# Side-chain replacements in a minibinder for a WXG100 protein

The starting design is a 94-residue minibinder that lays two helices against a largely helical target, a WXG100 family type VII secretion target from an uncultured Microbacterium species (possibly a single domain of it).

Target sequence: MFDRIDVSLGAMMDAEKSLNDRAQGLEDRASDLADGIAALRATTSGEASDAAVRELQRARQTTLTHAQSLRSNATALESIASVYDQADLSGARAFGES

Starting design: GRKRRRRRRRRRRRRLRVLKRIERKLDAESDELRFIIEALSNVEDILKRRAPRGGPRRGAAIVARIRRSLDAAEALLRFVDRVRPIFAALIEGV

The predicted pose of the binder on its target:
Amino acid sequence: MFDRIDVSLGAMMDAEKSLNDRAQGLEDRASDLADGIAALRATTSGEASDAAVRELQRARQTTLTHAQSLRSNATALESIASVYDQADLSGARAFGES
Amino acid sequence: GRKRRRRRRRRRRRRLRVLKRIERKLDAESDELRFIIEALSNVEDILKRRAPRGGPRRGAAIVARIRRSLDAAEALLRFVDRVRPIFAALIEGV
Repeated sequence: MFDRIDVSLGAMMDAEKSLNDRAQGLEDRASDLADGIAALRATTSGEASDAAVRELQRARQTTLTHAQSLRSNATALESIASVYDQADLSGARAFGES
Repeated sequence: GRKRRRRRRRRRRRRLRVLKRIERKLDAESDELRFIIEALSNVEDILKRRAPRGGPRRGAAIVARIRRSLDAAEALLRFVDRVRPIFAALIEGV
């Protein structure tokens, strides 16, 4: 019983860390895209170049939104792990008569 | 004349370097998204093992939330893959 709870909590904590690490990676990729957009603007012009910049800007914005979503998911995992721990304690009390 | 040709070649080479760097950045973005898809798939599997069929509503809601994140990551990966050929075309045109 406790072994199953400990393994489950550990797996969720590992998942939380992984999601935050991936969010950091996406933030780094968004910074890379921002650098690319600036360089493209400095070296090219015209309608095709402007369209390419708009696509990169959209990719950057969507990337940042997804990073934010991953961090929100990591927070949700932490919150859920706490709820599962409380539910398990409540069930043990019910069986053991408080 | 000769000065103009040298300036034109230098500007062209600079544009090519910038475009190729952007192409590599998009490749790096695709790689990161593949890692994220794998990570989200692992999270989904963990949650499904803890929330059996017909399990608590809290578990089902979280699985659905993770599934939406996974779908969004896959959609972003497809979008990035569509953007990359734009830069291949721009490189050809330089």

The binder's first helix runs along the target from Thr44 to Ser8, and its second returns from Ile80 to Ala52. All structures and binding effects described here are computed, not measured.

## 1. Glu29Ser

Glu29, in the binder's first helix, touches and hydrogen-bonds to target Thr63. With serine here, the design scores below the start and has no reliably predicted placement. Serine is probably too short to reach Thr63.

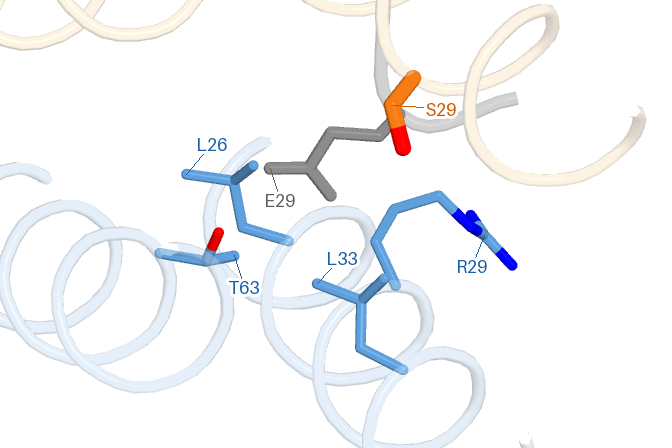
Glu29Ser overlaid on the earlier pose near target Arg29 and Thr63, with the old side chain gray, the new one orange and target residues blue. Throughout, dashed lines are the polar contacts of just the one model drawn; the description keeps to bonds found in a majority of the models.

## 2. Arg50His

Arg50, late in the first helix, hydrogen-bonds to target Ser8. The histidine variant scores about level with the start and is not kept. Histidine retains that bond and adds a backbone hydrogen bond with target Tyr84, so it seems an adequate substitute in this design.

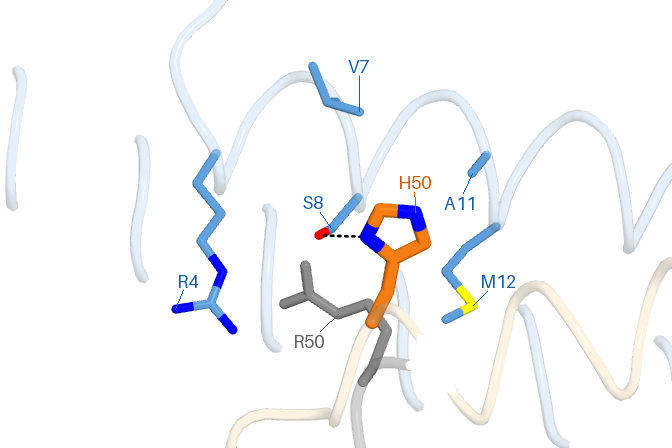
Arg50His with target Ser8, Ala11 and Met12.

## 3. Val83His

In the second helix, Val83 rests against target Glu55. Histidine makes a poorer predicted binder, and its position on the target is uncertain. A bulky polar ring may fit badly where a compact aliphatic group sat.

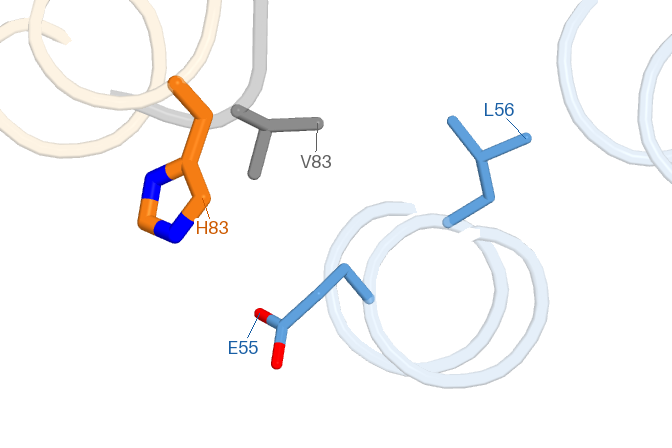
Val83His overlaid on the earlier pose beside target Glu55 and Leu56.

## 4. Phe79Leu

Phe79, one turn earlier, lies against target Arg58 and Ala59. The leucine variant scores above the start and becomes the running best. Leu79 keeps the Ala59 contact, while binder Leu76 gains target Thr63 and binder Ile86 gains target Glu55. The smaller hydrophobe may let the helix settle closer, although binder Arg82 now approaches the similarly charged target Arg58.

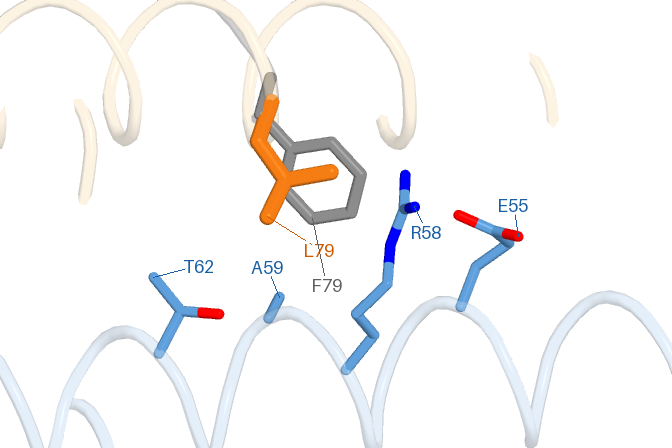
Phe79Leu among target Glu55, Arg58, Ala59 and Thr62.

## 5. Glu32Arg

Glu32, in the first helix, forms a salt bridge with target Arg22 and touches target Gly25 and Arg29. Arginine scores far below the running best, with no dependable docking. Reversing the charge between two target arginines likely turns attraction into repulsion.

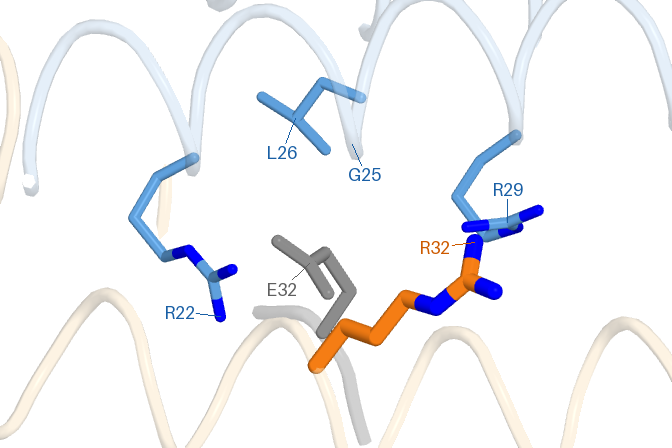
Glu32Arg overlaid on the earlier pose near target Arg22 and Arg29.

## 6. Glu29Arg

In the running best, binder Glu29 bonds to target Thr63 and also contacts target Arg29. The arginine variant is a much poorer predicted binder, and its pose is unresolved. Like serine, arginine removes the carboxylate, and it probably adds repulsion from the target's arginine.

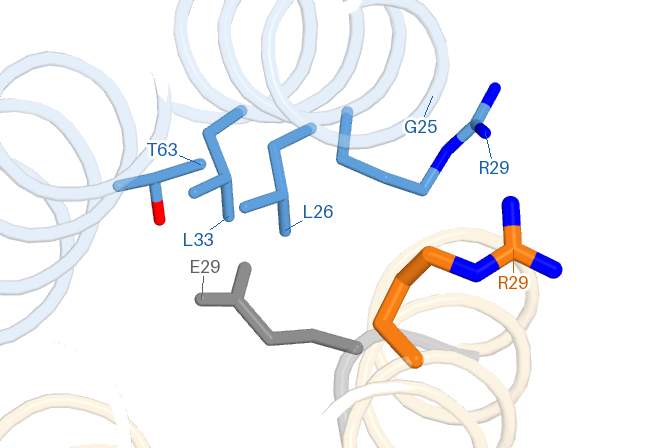
Glu29Arg with target Leu26, Arg29 and Thr63.

## 7. Ile66Ala

Ile66, in the second helix, leans on target Asn73. Trimming it to alanine drops the design far below the running best and leaves the binding mode unclear. The lost bulk may have filled the interface or braced the binder's own helices.

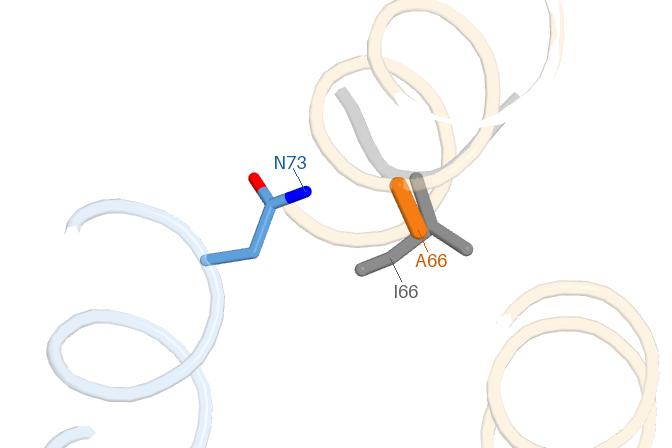
Ile66Ala overlaid on the earlier pose beside target Asn73.

## 8. Glu32Lys, Leu76Phe and Phe87Ser

Binder Glu32 pairs with target Arg22. In the second helix, Leu76 touches target Thr62 and Thr63, and Phe87 covers target Leu40, Ala52 and Leu56. Together the replacements score far below the running best, without a trustworthy pose. The charge reversal echoes round 5, but crowding at position 76 or lost hydrophobic cover at 87 could also contribute.

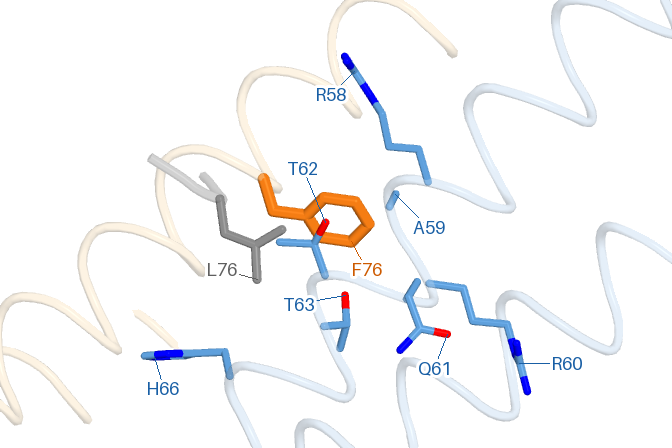
Leu76Phe overlaid on the earlier pose near target Thr62, Thr63 and His66.

## 9. Arg50His

With Leu79 in place, binder Arg50 bonds to target Ser8 and also lies against target Tyr84. Histidine now gives a poorer predicted binder whose placement is doubtful. The same replacement was neutral in round 2, so its effect may depend on the surrounding design; the contacts offer no firm explanation.

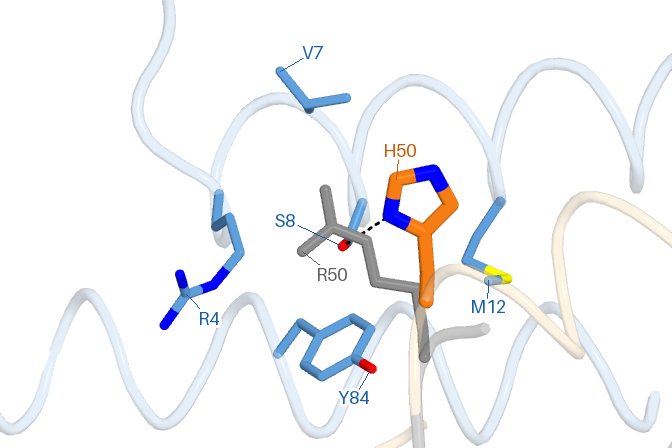
Arg50His with target Ser8, Met12 and Tyr84.

## 10. Leu79Lys

Binder Leu79 sits against target Ala59. Lysine scores far below the running best, and no reliable arrangement emerges. Unlike phenylalanine or leucine, it brings a positive charge to a nonpolar contact beside target Arg58, which is probably unfavorable.

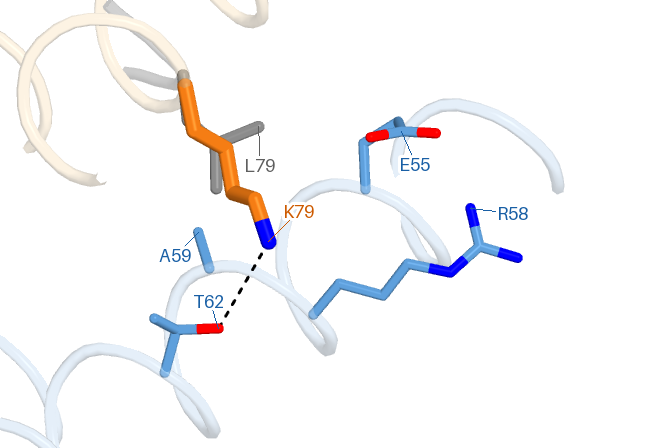
Leu79Lys near target Arg58 and Ala59.

## 11. Arg65Gln

Arg65, in the second helix, only grazes target Ser72, Asn73 and Ala76. The glutamine variant is a better predicted binder and takes over as the running best. Gln65 hydrogen-bonds to target Asn73, and a hydrogen bond appears between binder Ser69 and target Ser69. A shorter, neutral amide seems better matched to this uncharged polar patch.

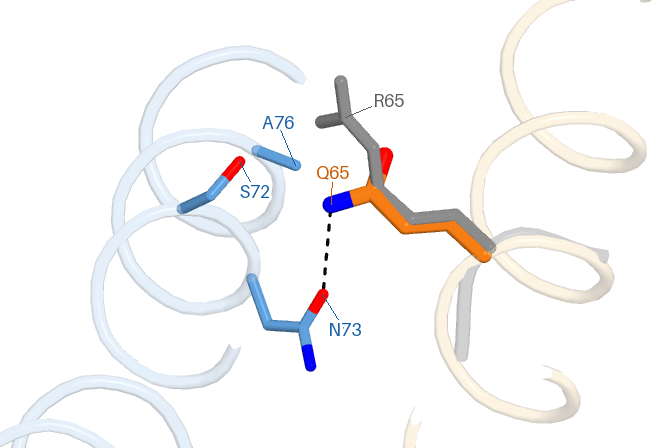
Arg65Gln facing target Ser72, Asn73 and Ala76.

## 12. Ile36Phe

Ile36, in the first helix, nestles among target Arg22, Leu26 and Leu70. Phenylalanine yields a much poorer predicted binder that cannot be placed with confidence. The ring is probably too large for this recess.

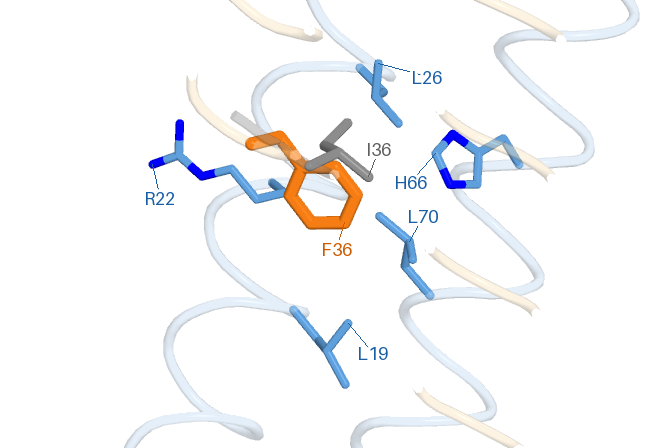
Ile36Phe among target Arg22, Leu26 and Leu70.

## 13. Val18Ala

Val18, earlier in the same helix, contacts target Ala39. The alanine variant falls far below the running best, and its docking is uncertain. Losing two methyl groups may leave a gap against an already small target side chain.

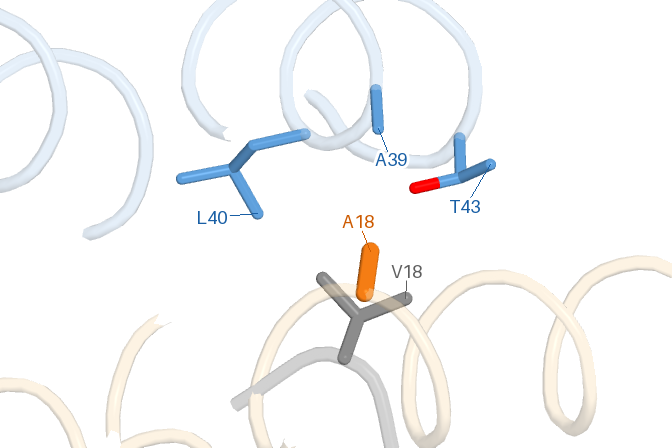
Val18Ala overlaid on the earlier pose near target Ala39, Leu40 and Thr43.

## 14. Ala73Asn

Ala73, in the middle of the second helix, touches target His66. Asparagine scores far above the running best and is carried forward. It preserves the contact and adds a hydrogen bond to His66, which plausibly explains the gain. Binder Leu76 also reaches His66, and binder Lys25 bonds to the backbone of target Asp32, although the bond between the two Ser69 residues disappears.

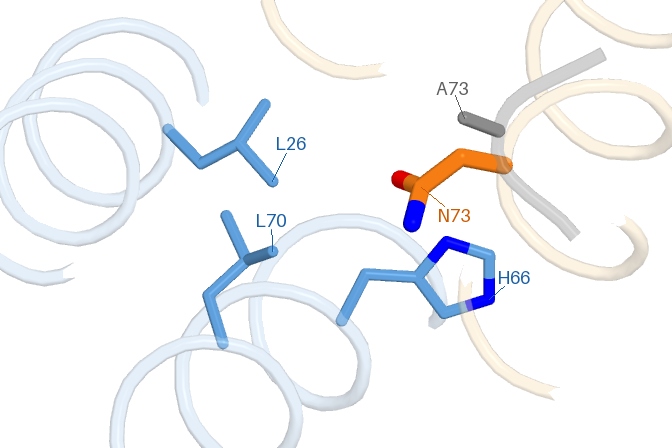
Ala73Asn with target Leu26, His66 and Leu70.

## 15. Ile46Arg

Ile46, in the first helix, makes only glancing contact with target Ala11, Met12 and Ala15. With arginine, the design is a much poorer predicted binder. Arg46 just brushes Ala11, and the losses include a salt bridge from binder Arg50 to target Asp88 and the backbone bond made by binder Lys25. A long, charged side chain may suit this nonpolar patch poorly and disturb Arg50.

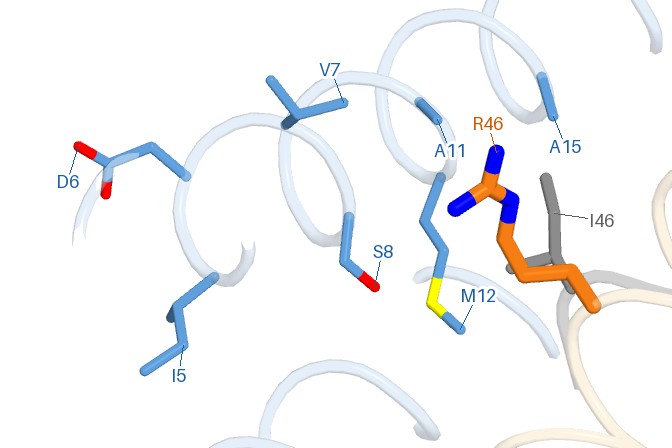
Ile46Arg near target Ala11, Met12 and Ala15.

## 16. Phe35Arg, Ile36Val and Arg53Glu

In the first helix, Phe35 touches target Arg22, Ile36 meets target Arg22, Leu26 and Leu70, and Arg53 has no lasting target contact. The combination scores above the running best, and all three replacements are kept. Val36 retains the isoleucine's partners, Arg35 lies against Arg22 despite their shared charge, and Glu53 stays clear of the target. Binder Val18, Arg58 and Ala72 gain contacts with target Thr43, Ile80 and His66, respectively. The helices may seat slightly differently, but no single replacement can be credited.

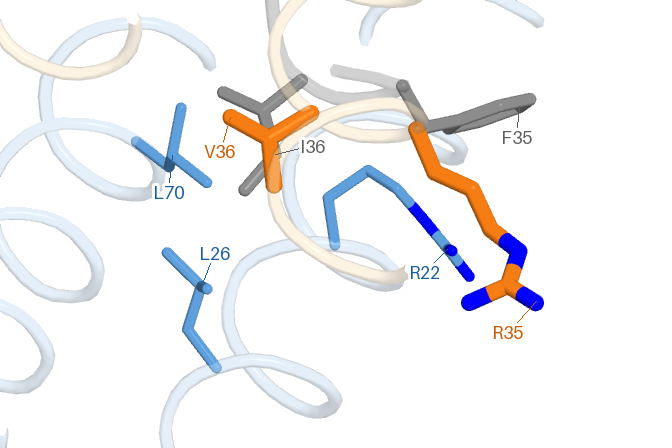
Ile36Val and Phe35Arg with target Arg22, Leu26 and Leu70.

## 17. Val83Ile

Binder Val83 still rests against target Glu55. Isoleucine leaves the design roughly even with the running best, so valine stays. Ile83 keeps the Glu55 contact while binder Ile86 loses it, suggesting that the site accepts a slightly larger aliphatic group without benefit.

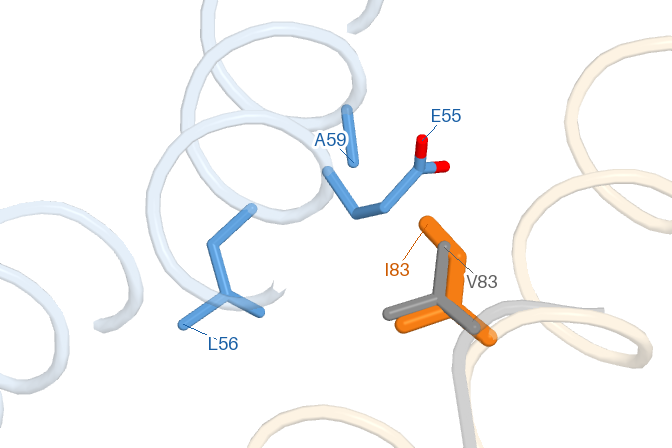
Val83Ile beside target Glu55, Leu56 and Ala59.

## The final design

The best design overall comes from round 16 and carries Phe35Arg, Ile36Val, Arg53Glu, Arg65Gln, Ala73Asn and Phe79Leu. It is a far better predicted binder than the start, and its interface is modelled with confidence.

Final design: GRKRRRRRRRRRRRRLRVLKRIERKLDAESDELRRVIEALSNVEDILKRRAPEGGPRRGAAIVAQIRRSLDANEALLRLVDRVRPIFAALIEGV

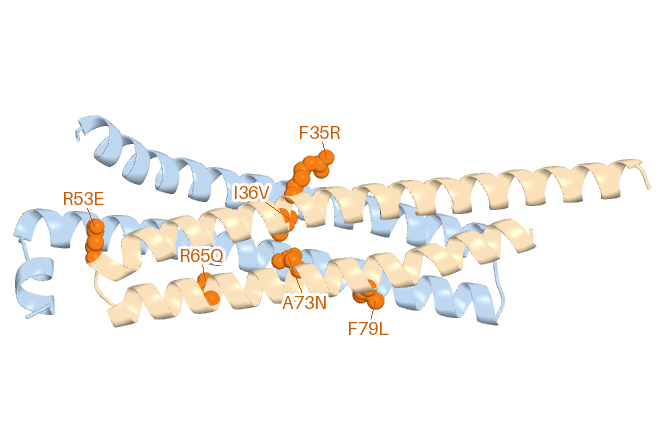
The final complex, with the target pale blue, the binder pale orange and side chains that differ from the start as orange spheres.

## What the target wants from a binder

The predictions favor closely fitted hydrophobic side chains along both binder helices: valine at 18, valine or isoleucine at 36 and 83, isoleucine at 46 and 66, and leucine at 79. Binder Ile22, Leu40, Val43, Leu47, Leu76 and Phe87 extend this surface, largely over the target's leucines, though none was tested alone.

Among polar positions, the predictions favor glutamate at binder position 32, opposite target Arg22, and at 29, opposite target Thr63. Neutral amides suit position 65, facing target Asn73, and especially position 73, facing target His66. Arginine is the safer choice at 50, where it reaches target Ser8, Tyr84 and Asp88.

The modelled results argue against positive charge at binder positions 29, 32, 46 and 79, serine at 29, alanine at 18 or 66, and bulky rings at 36 or 83.